# Tuning a minibinder against an Alicyclobacillus cyclophilin-like protein

The target was a cyclophilin-like domain-containing protein from Alicyclobacillus.

Target sequence: MPRTIELGEDALTIRLSGLTSIAAFKRKIVIPYKFIANVDTAAPNLQSLIRLGGTSIGDIQDGHFWHGEDWYFLSYEHPDKVISLTLNDYYIGDRLYKVIVVGVDSHQDMKAMIEAKLDHH

Starting binder: NYQYQKEELPFYYEAAEELKELIKFLEKYIKENGGKVPKETKQLLSDFKDTYKFGLKVIKEAQ

Folding the sequences together gives this model.
């Protein structure tokens, strides 16, 4: 699997492989639950981000994107089969990431499991 | 909160090299077709070049 989500006690871990890990320049992204404001099962409307270069490929997104001073990590082939994490004050390097969106196979079940973790934190 | 880690430098170098090879492949493909390729191909090349530039920054930050 190019993307997996592992739910730890205090943090969510996204593990990346293949081209996904190359585009991220990371093999894992660790997000403590305290930085997660919201979880959703569809990609947010990114049309306000004029910099979505994948318009000719349509729905496929893979990599780091920016708008203004905010950063976004997008890795999916189907925008309605994703986990979308809205973040507060979460940095990778010196870059503030507002949203991380990853495609996963069981996205509805994953959303429910993440919400359970957020409720306990 | 998370920085790019020095212990991951071998992976960062490997990823940068793979992007470089993908860029070379796409540049050759576009040249061999006289620039007459789908716009998606040119967009992908541009995206790979941006990702490569990002990767070079990651390598510098990890050192």
């Amino acid at each position: 699997m190019p993307r997996t989500i592992e739910l730890g006690e205090d943090a969510l871990t996204i593990r990346l492989s293949g081209l996904t890990s190359i585009a991220a320049f990371k093999r894992k992204i660790v997000i403590p639950y305290k930085f997660i404001a919201n979880v959703d099962t569809a990609a947010p409307n990114l049309q306000s981000l004029i910099r979505l270069g994948g318009t000719s490929i349509g729905d496929i997104q893979d990599g780091h994107f920016w708008h203004g001073e905010d950063w976004y990590f997008l890795s999916y082939e189907h925008p309605d089969k994703v986990i979308s994490l809205t973040l507060n004050d979460y940095y990778i390097g010196d870059r503030l990431y507002k949203v991380i969106v990853v495609g996963v196979d069981s996205h509805q079940d994953m959303k429910a499991m993440i919400e359970a973790k957020l409720d306990h934190h | 909160n998370y920085q790019y880690q020095k212990e991951e430098l071998p992976f960062y170098y490997e990823a940068a090299e793979e992007l470089k090879e993908l860029i070379k492949f796409l540049e050759k493909y576009i040249k061999e077709n006289g620039g007459k390729v789908p716009k998606e191909t040119k967009q992908l090349l541009s995206d790979f070049k941006d990702t490569y530039k990002f990767g070079l920054k990651v390598i510098k930050e990890a050192q």

All structures and binding effects described here came from computer modelling, and none was measured.

## The binder's first helix

The first step changed tyrosine 2 to threonine. Tyr2 had rested on the target's Tyr90 and made backbone hydrogen bonds to Tyr91 and Gly93. With threonine, engagement was predicted to be preserved, so the starting design remained the parent, the best design so far. The Tyr90 contact disappeared but the backbone bonds survived, suggesting that the ring contributed little.

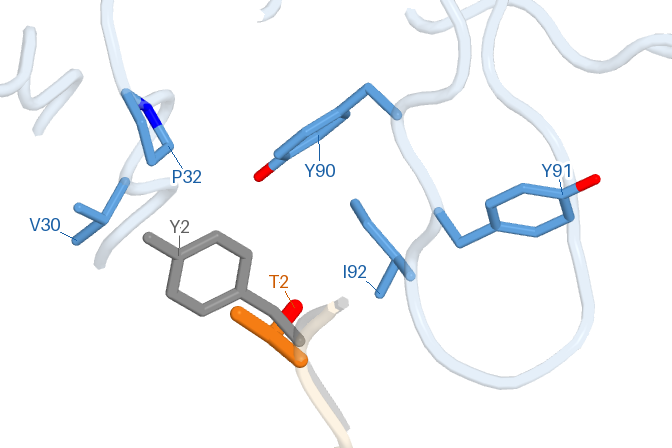
Tyrosine 2 to threonine near the target's Tyr90 and Tyr91, with the old side chain gray, the new one orange and target residues blue. These views use one predicted model apiece and draw its polar contacts as dashes; the text counts only contacts that most of the models share.

Next came glutamate 8 to arginine with alanine 16 to isoleucine. Glu8 had formed a salt bridge with the target's Arg27, while Ala16 only grazed its Phe25. The pair was expected to weaken binding greatly and was dropped. No reliable bound structure emerged. Arginine facing arginine was a plausible cause, though Ile16 could have contributed.

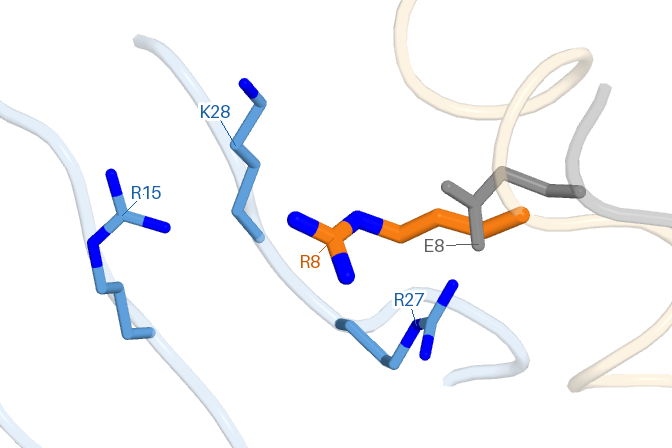
Glutamate 8 to arginine, laid onto the parent's pose, near the target's Arg27 and Lys28.

Alanine 15 to phenylalanine enlarged a residue lying against the target's Ile22 and Phe25. The computed call was neutral, and the parent stayed. The ring additionally reached target Lys26 and Arg27, but binder Phe11 lost Ser21 and Phe25, and Glu8 switched from Arg27 to Lys26. Gains and losses apparently cancelled.

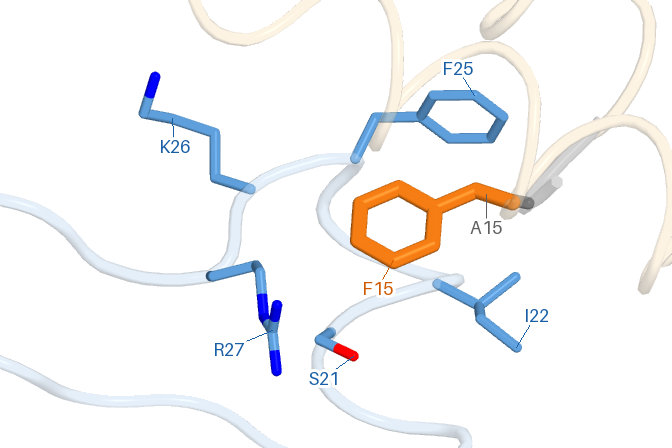
Alanine 15 to phenylalanine beside the target's Ile22, Phe25, Lys26 and Arg27.

Tyrosine 2 to leucine revisited the residue on the target's Tyr90. For predicted binding, this was neutral, and it was not kept. Leucine retained the Tyr90 contact and the backbone bond to Gly93, again suggesting a tolerant position.

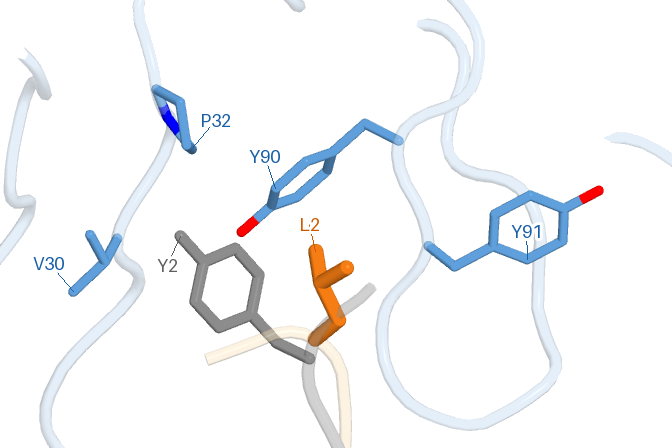
Tyrosine 2 to leucine near the target's Tyr90 and Tyr91.

Phenylalanine 11 to glutamine was paired with leucine 22 to isoleucine. Phe11 had lain across the target's Ser21, Phe25, Lys26 and Arg27, while Leu22 just brushed target Leu19. The pair was predicted to be detrimental and was discarded. Its placement on the target was uncertain. Losing the broad aromatic face was the likelier explanation, but neither substitution was tested alone.

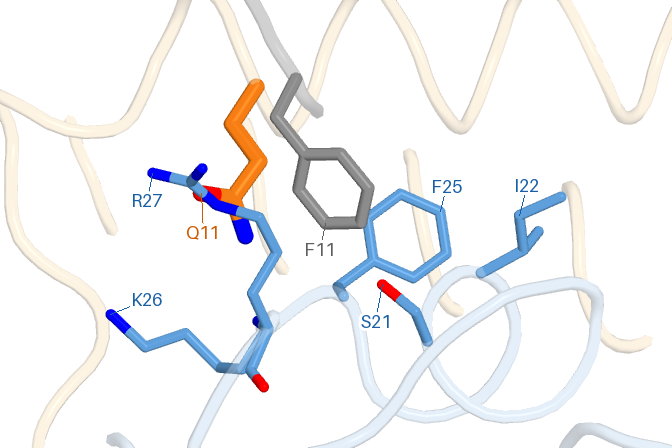
Phenylalanine 11 to glutamine beside the target's Ser21, Phe25, Lys26 and Arg27.

Glutamate 18 to tyrosine replaced a charged residue touching the target's Ile22. With tyrosine, engagement was predicted to be enhanced, and this became the parent. Tyr18 covered both Ile22 and Leu19 of the target, a greasy patch that probably suited a ring better than a carboxylate.

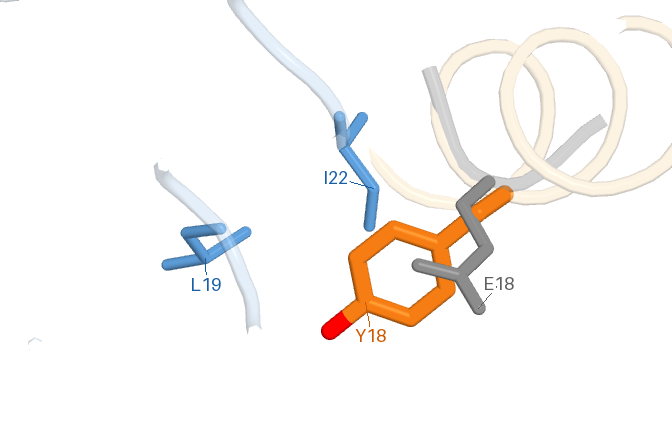
Glutamate 18 to tyrosine against the target's Leu19 and Ile22.

## Around the target's Phe25, Arg27 and Ile57

Leucine 19 to alanine came with leucine 44 to methionine. The binder's Leu19 had contacted target Ile22 and Phe25, and Leu44 had met Ile57. The pair was expected to weaken binding sharply and was rejected. The model found no dependable pose. Alanine may have left a hydrophobic gap, although Met44's share was unknown.

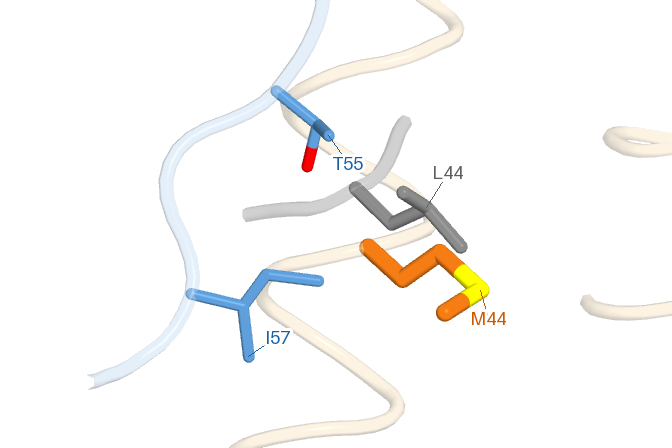
Leucine 44 to methionine near the target's Thr55 and Ile57.

The next step combined phenylalanine 11 to tryptophan with tyrosine 12 to methionine. Phe11 had spanned the target's Ser21 and Phe25 to Arg27, and Tyr12 had leaned on Phe25. The computed call was favorable, and both were carried forward. Each new residue kept its predecessor's partners. Binder Thr51, Phe54 and Ile59 gained contacts with target Gly54, Gly53 and Phe25, respectively, while Tyr18 lost target Leu19. The larger indole may have filled its site better, but this step could not apportion credit.

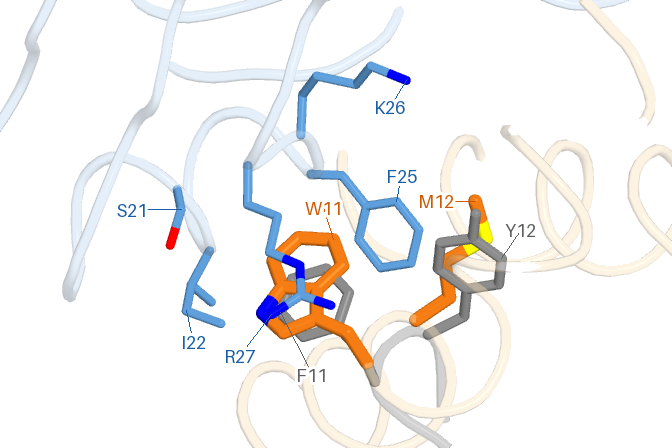
Phenylalanine 11 to tryptophan and tyrosine 12 to methionine beside the target's Ser21, Phe25, Lys26 and Arg27.

Glutamine 5 to threonine shortened a residue resting on the target's Ile92. For predicted binding, this was detrimental, so Gln5 stayed. Threonine made no consistent target contact, presumably for lack of reach.

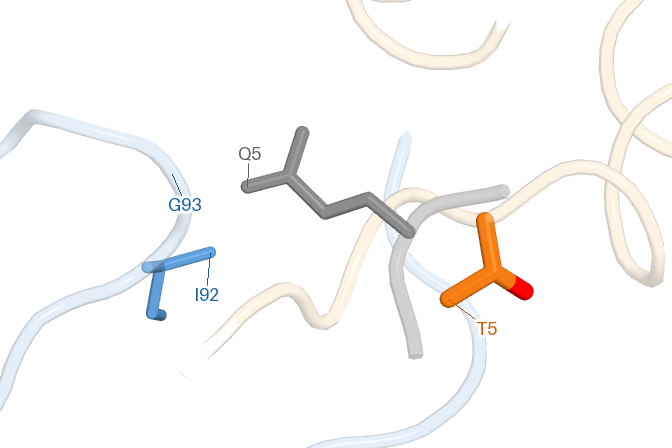
Glutamine 5 to threonine near the target's Ile92 and Gly93.

Glutamate 8 to aspartate trimmed the salt-bridge partner of the target's Arg27. It was predicted to harm binding and was set aside. The bridge persisted, so the contacts did not explain the loss; perhaps the shorter side chain held it in poorer geometry.

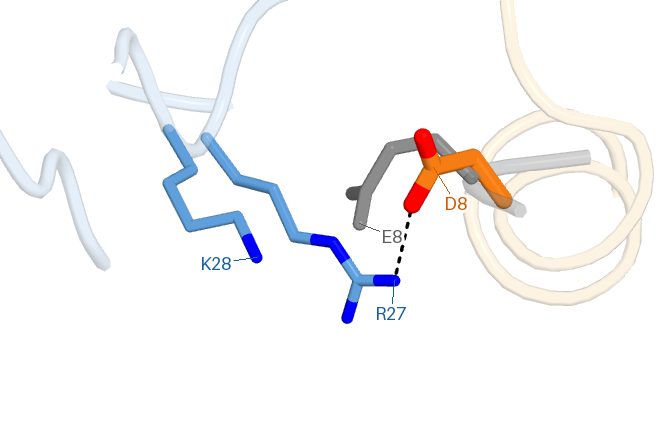
Glutamate 8 to aspartate near the target's Arg27 and Lys28.

Leucine 19 to phenylalanine added bulk where the binder met target Ile22 and Phe25. With this ring, engagement was predicted to be severely impaired, and leucine stayed. Phe19 also reached the target's Ala23, but binder Met12 lost Phe25 and Asp47 lost its salt bridge to Arg51. The ring seemed to shift the binder's seating, disturbing both helices.

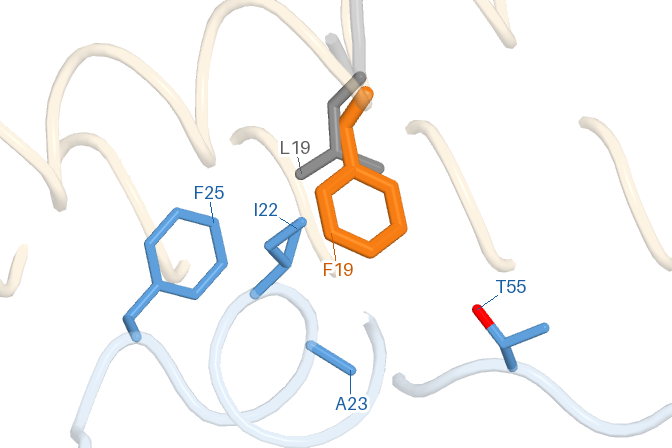
Leucine 19 to phenylalanine, with the old binder laid onto the new pose, near the target's Ile22, Ala23 and Phe25.

## The second helix and position 12

Aspartate 50 to serine altered a residue salt-bridged to the target's Arg51. This was expected to leave binding about the same, and the parent was retained. Serine hydrogen-bonded to the backbone of target Leu52, possibly offsetting the lost bridge.

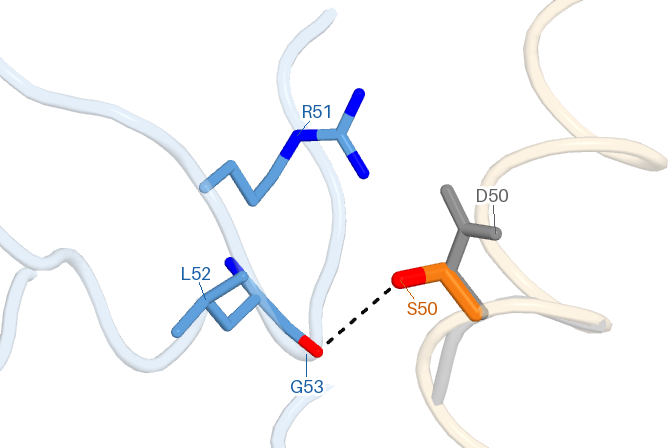
Aspartate 50 to serine near the target's Arg51 and Leu52.

Valine 58 to tyrosine enlarged a residue that only skimmed the target's Phe25 and Arg95. The computed call was unfavorable, so valine stayed. Tyrosine contacted target Phe25, Lys26 and Ile92, while binder Ile59 lost Phe25. Crowding may have outweighed the added contact.

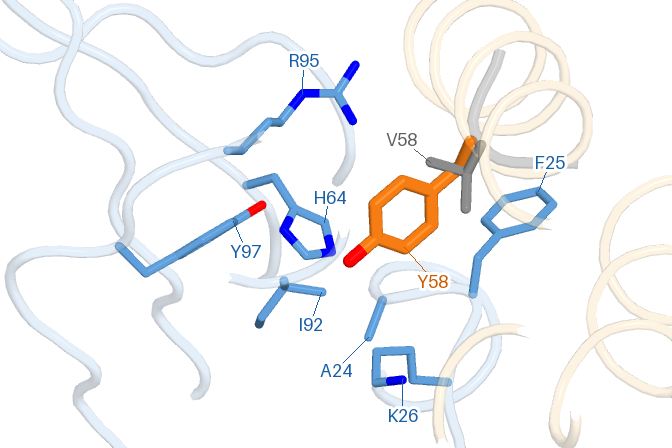
Valine 58 to tyrosine among the target's Phe25, Lys26, Ile92 and Arg95.

Methionine 12 to leucine changed another neighbor of the target's Phe25. For predicted binding, it was strongly detrimental and was dropped. Leucine still touched Phe25, although binder Ile59 no longer did. Its branched shape may have fitted poorly, but the contacts hardly accounted for so large a loss.

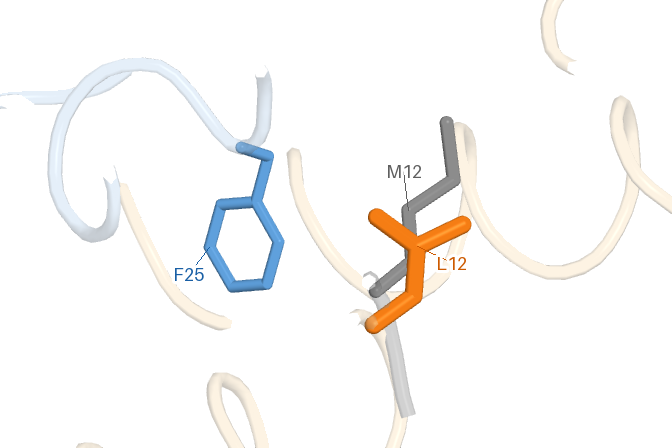
Methionine 12 to leucine against the target's Phe25.

Glutamate 61 to tryptophan replaced an acid that paired with the target's Arg95 while sitting near the like-charged Asp94. It was predicted to be detrimental, and Glu61 stayed. Tryptophan lay against Arg95, and binder Phe54 exchanged target Trp71 for Phe25. The salt bridge was apparently worth more than relief from the repulsion.

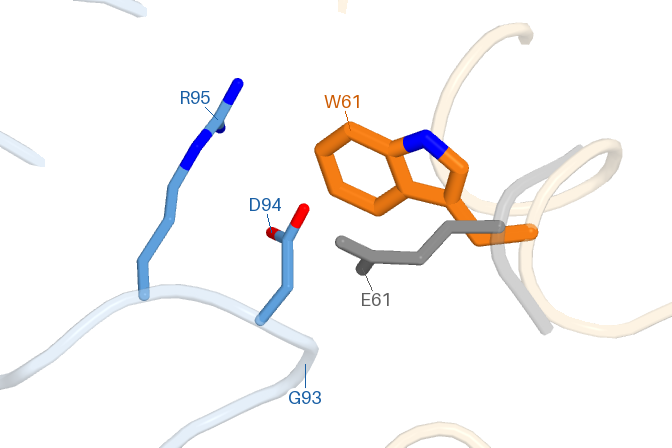
Glutamate 61 to tryptophan near the target's Asp94 and Arg95.

Methionine 12 to tyrosine restored the original residue beside the target's Phe25. With it, engagement was predicted to be greatly enhanced, and this became the parent. Tyr12 kept the Phe25 contact and hydrogen-bonded to target Lys26, probably benefiting from both ring and hydroxyl. The design now differed from the earlier Tyr18 parent only by Trp11, which supported tryptophan as a gain in its own right.

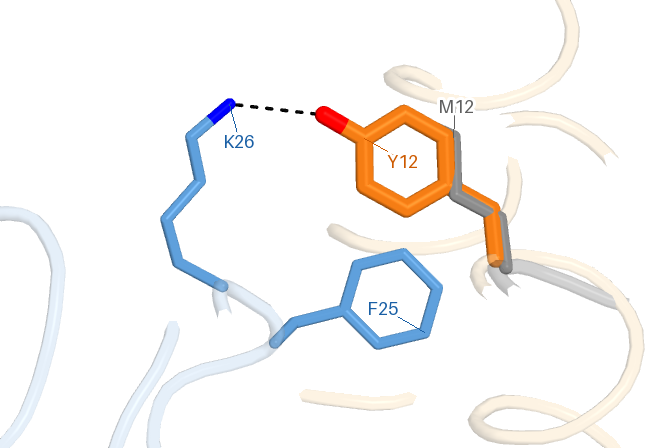
Methionine 12 to tyrosine beside the target's Phe25 and Lys26.

## Acidic positions on both helices

Glutamate 8 to arginine was combined with glutamate 61 to phenylalanine. Glu8 had bridged to the target's Arg27 and Lys28. Glu61 had bridged to Arg95, touched Gly93 and hydrogen-bonded to the Asp94 backbone. The pair was expected to weaken binding greatly and was rejected. Arg8 had no stable target partner, and Phe61 merely rested on Gly93 and Asp94. Lost charge pairing probably mattered, though the two effects could not be separated.

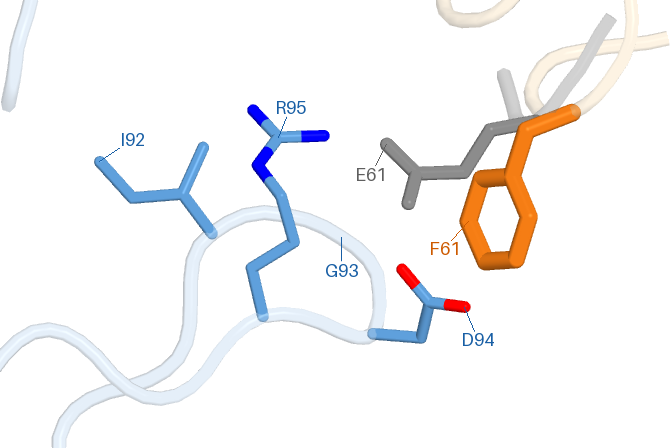
Glutamate 61 to phenylalanine near the target's Gly93, Asp94 and Arg95.

Alanine 15 to tyrosine came with aspartate 47 to leucine. Ala15 had touched the target's Phe25. Asp47 had bridged to Arg51, contacted Thr55 and hydrogen-bonded to the Ser56 backbone. The computed call was strongly unfavorable, and the parent stayed. No trustworthy complex emerged. Since position 15 had accepted a ring in an earlier parent, losing Asp47's polar bonds was the stronger suspect, though unproven.

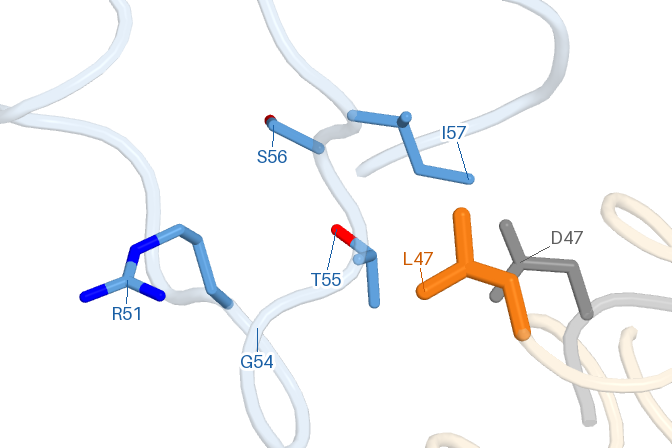
Aspartate 47 to leucine near the target's Arg51, Thr55 and Ser56.

## What this target wants

The best design carried glutamate 18 to tyrosine and phenylalanine 11 to tryptophan, with position 12 back at tyrosine. It had a confidently modelled interface and was predicted to bind far better than the starting binder.

Final binder: NYQYQKEELPWYYEAAEYLKELIKFLEKYIKENGGKVPKETKQLLSDFKDTYKFGLKVIKEAQ

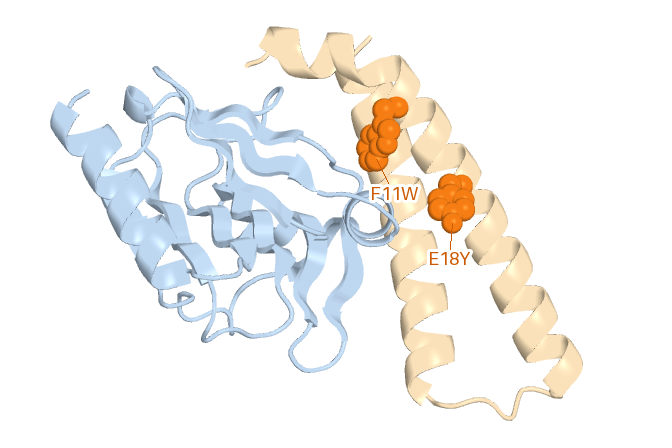
The final complex, with the target pale blue, the binder pale orange and side chains that differ from the start as orange spheres.

The predictions favored a fitted hydrophobic surround for the target's Phe25 and Ile22: tryptophan at binder position 11, tyrosines at 12 and 18, and leucine at 19. They also favored acids facing the target's basic residues, with Glu8 at Arg27 and Lys28, Glu61 at Arg95 and, less certainly, Asp47 at Arg51. Gln5 appeared to need its length to reach target Ile92. Binder Phe54 made broad contact around target His64 and Trp71, but was never varied.

Positions 2 and 50 tolerated the substitutions tried, and 15 accepted phenylalanine without benefit. The predictions argued against rings at 19, 58 and 61, leucine at 12, and shortening Glu8 or, judging from paired substitutions, reversing its charge.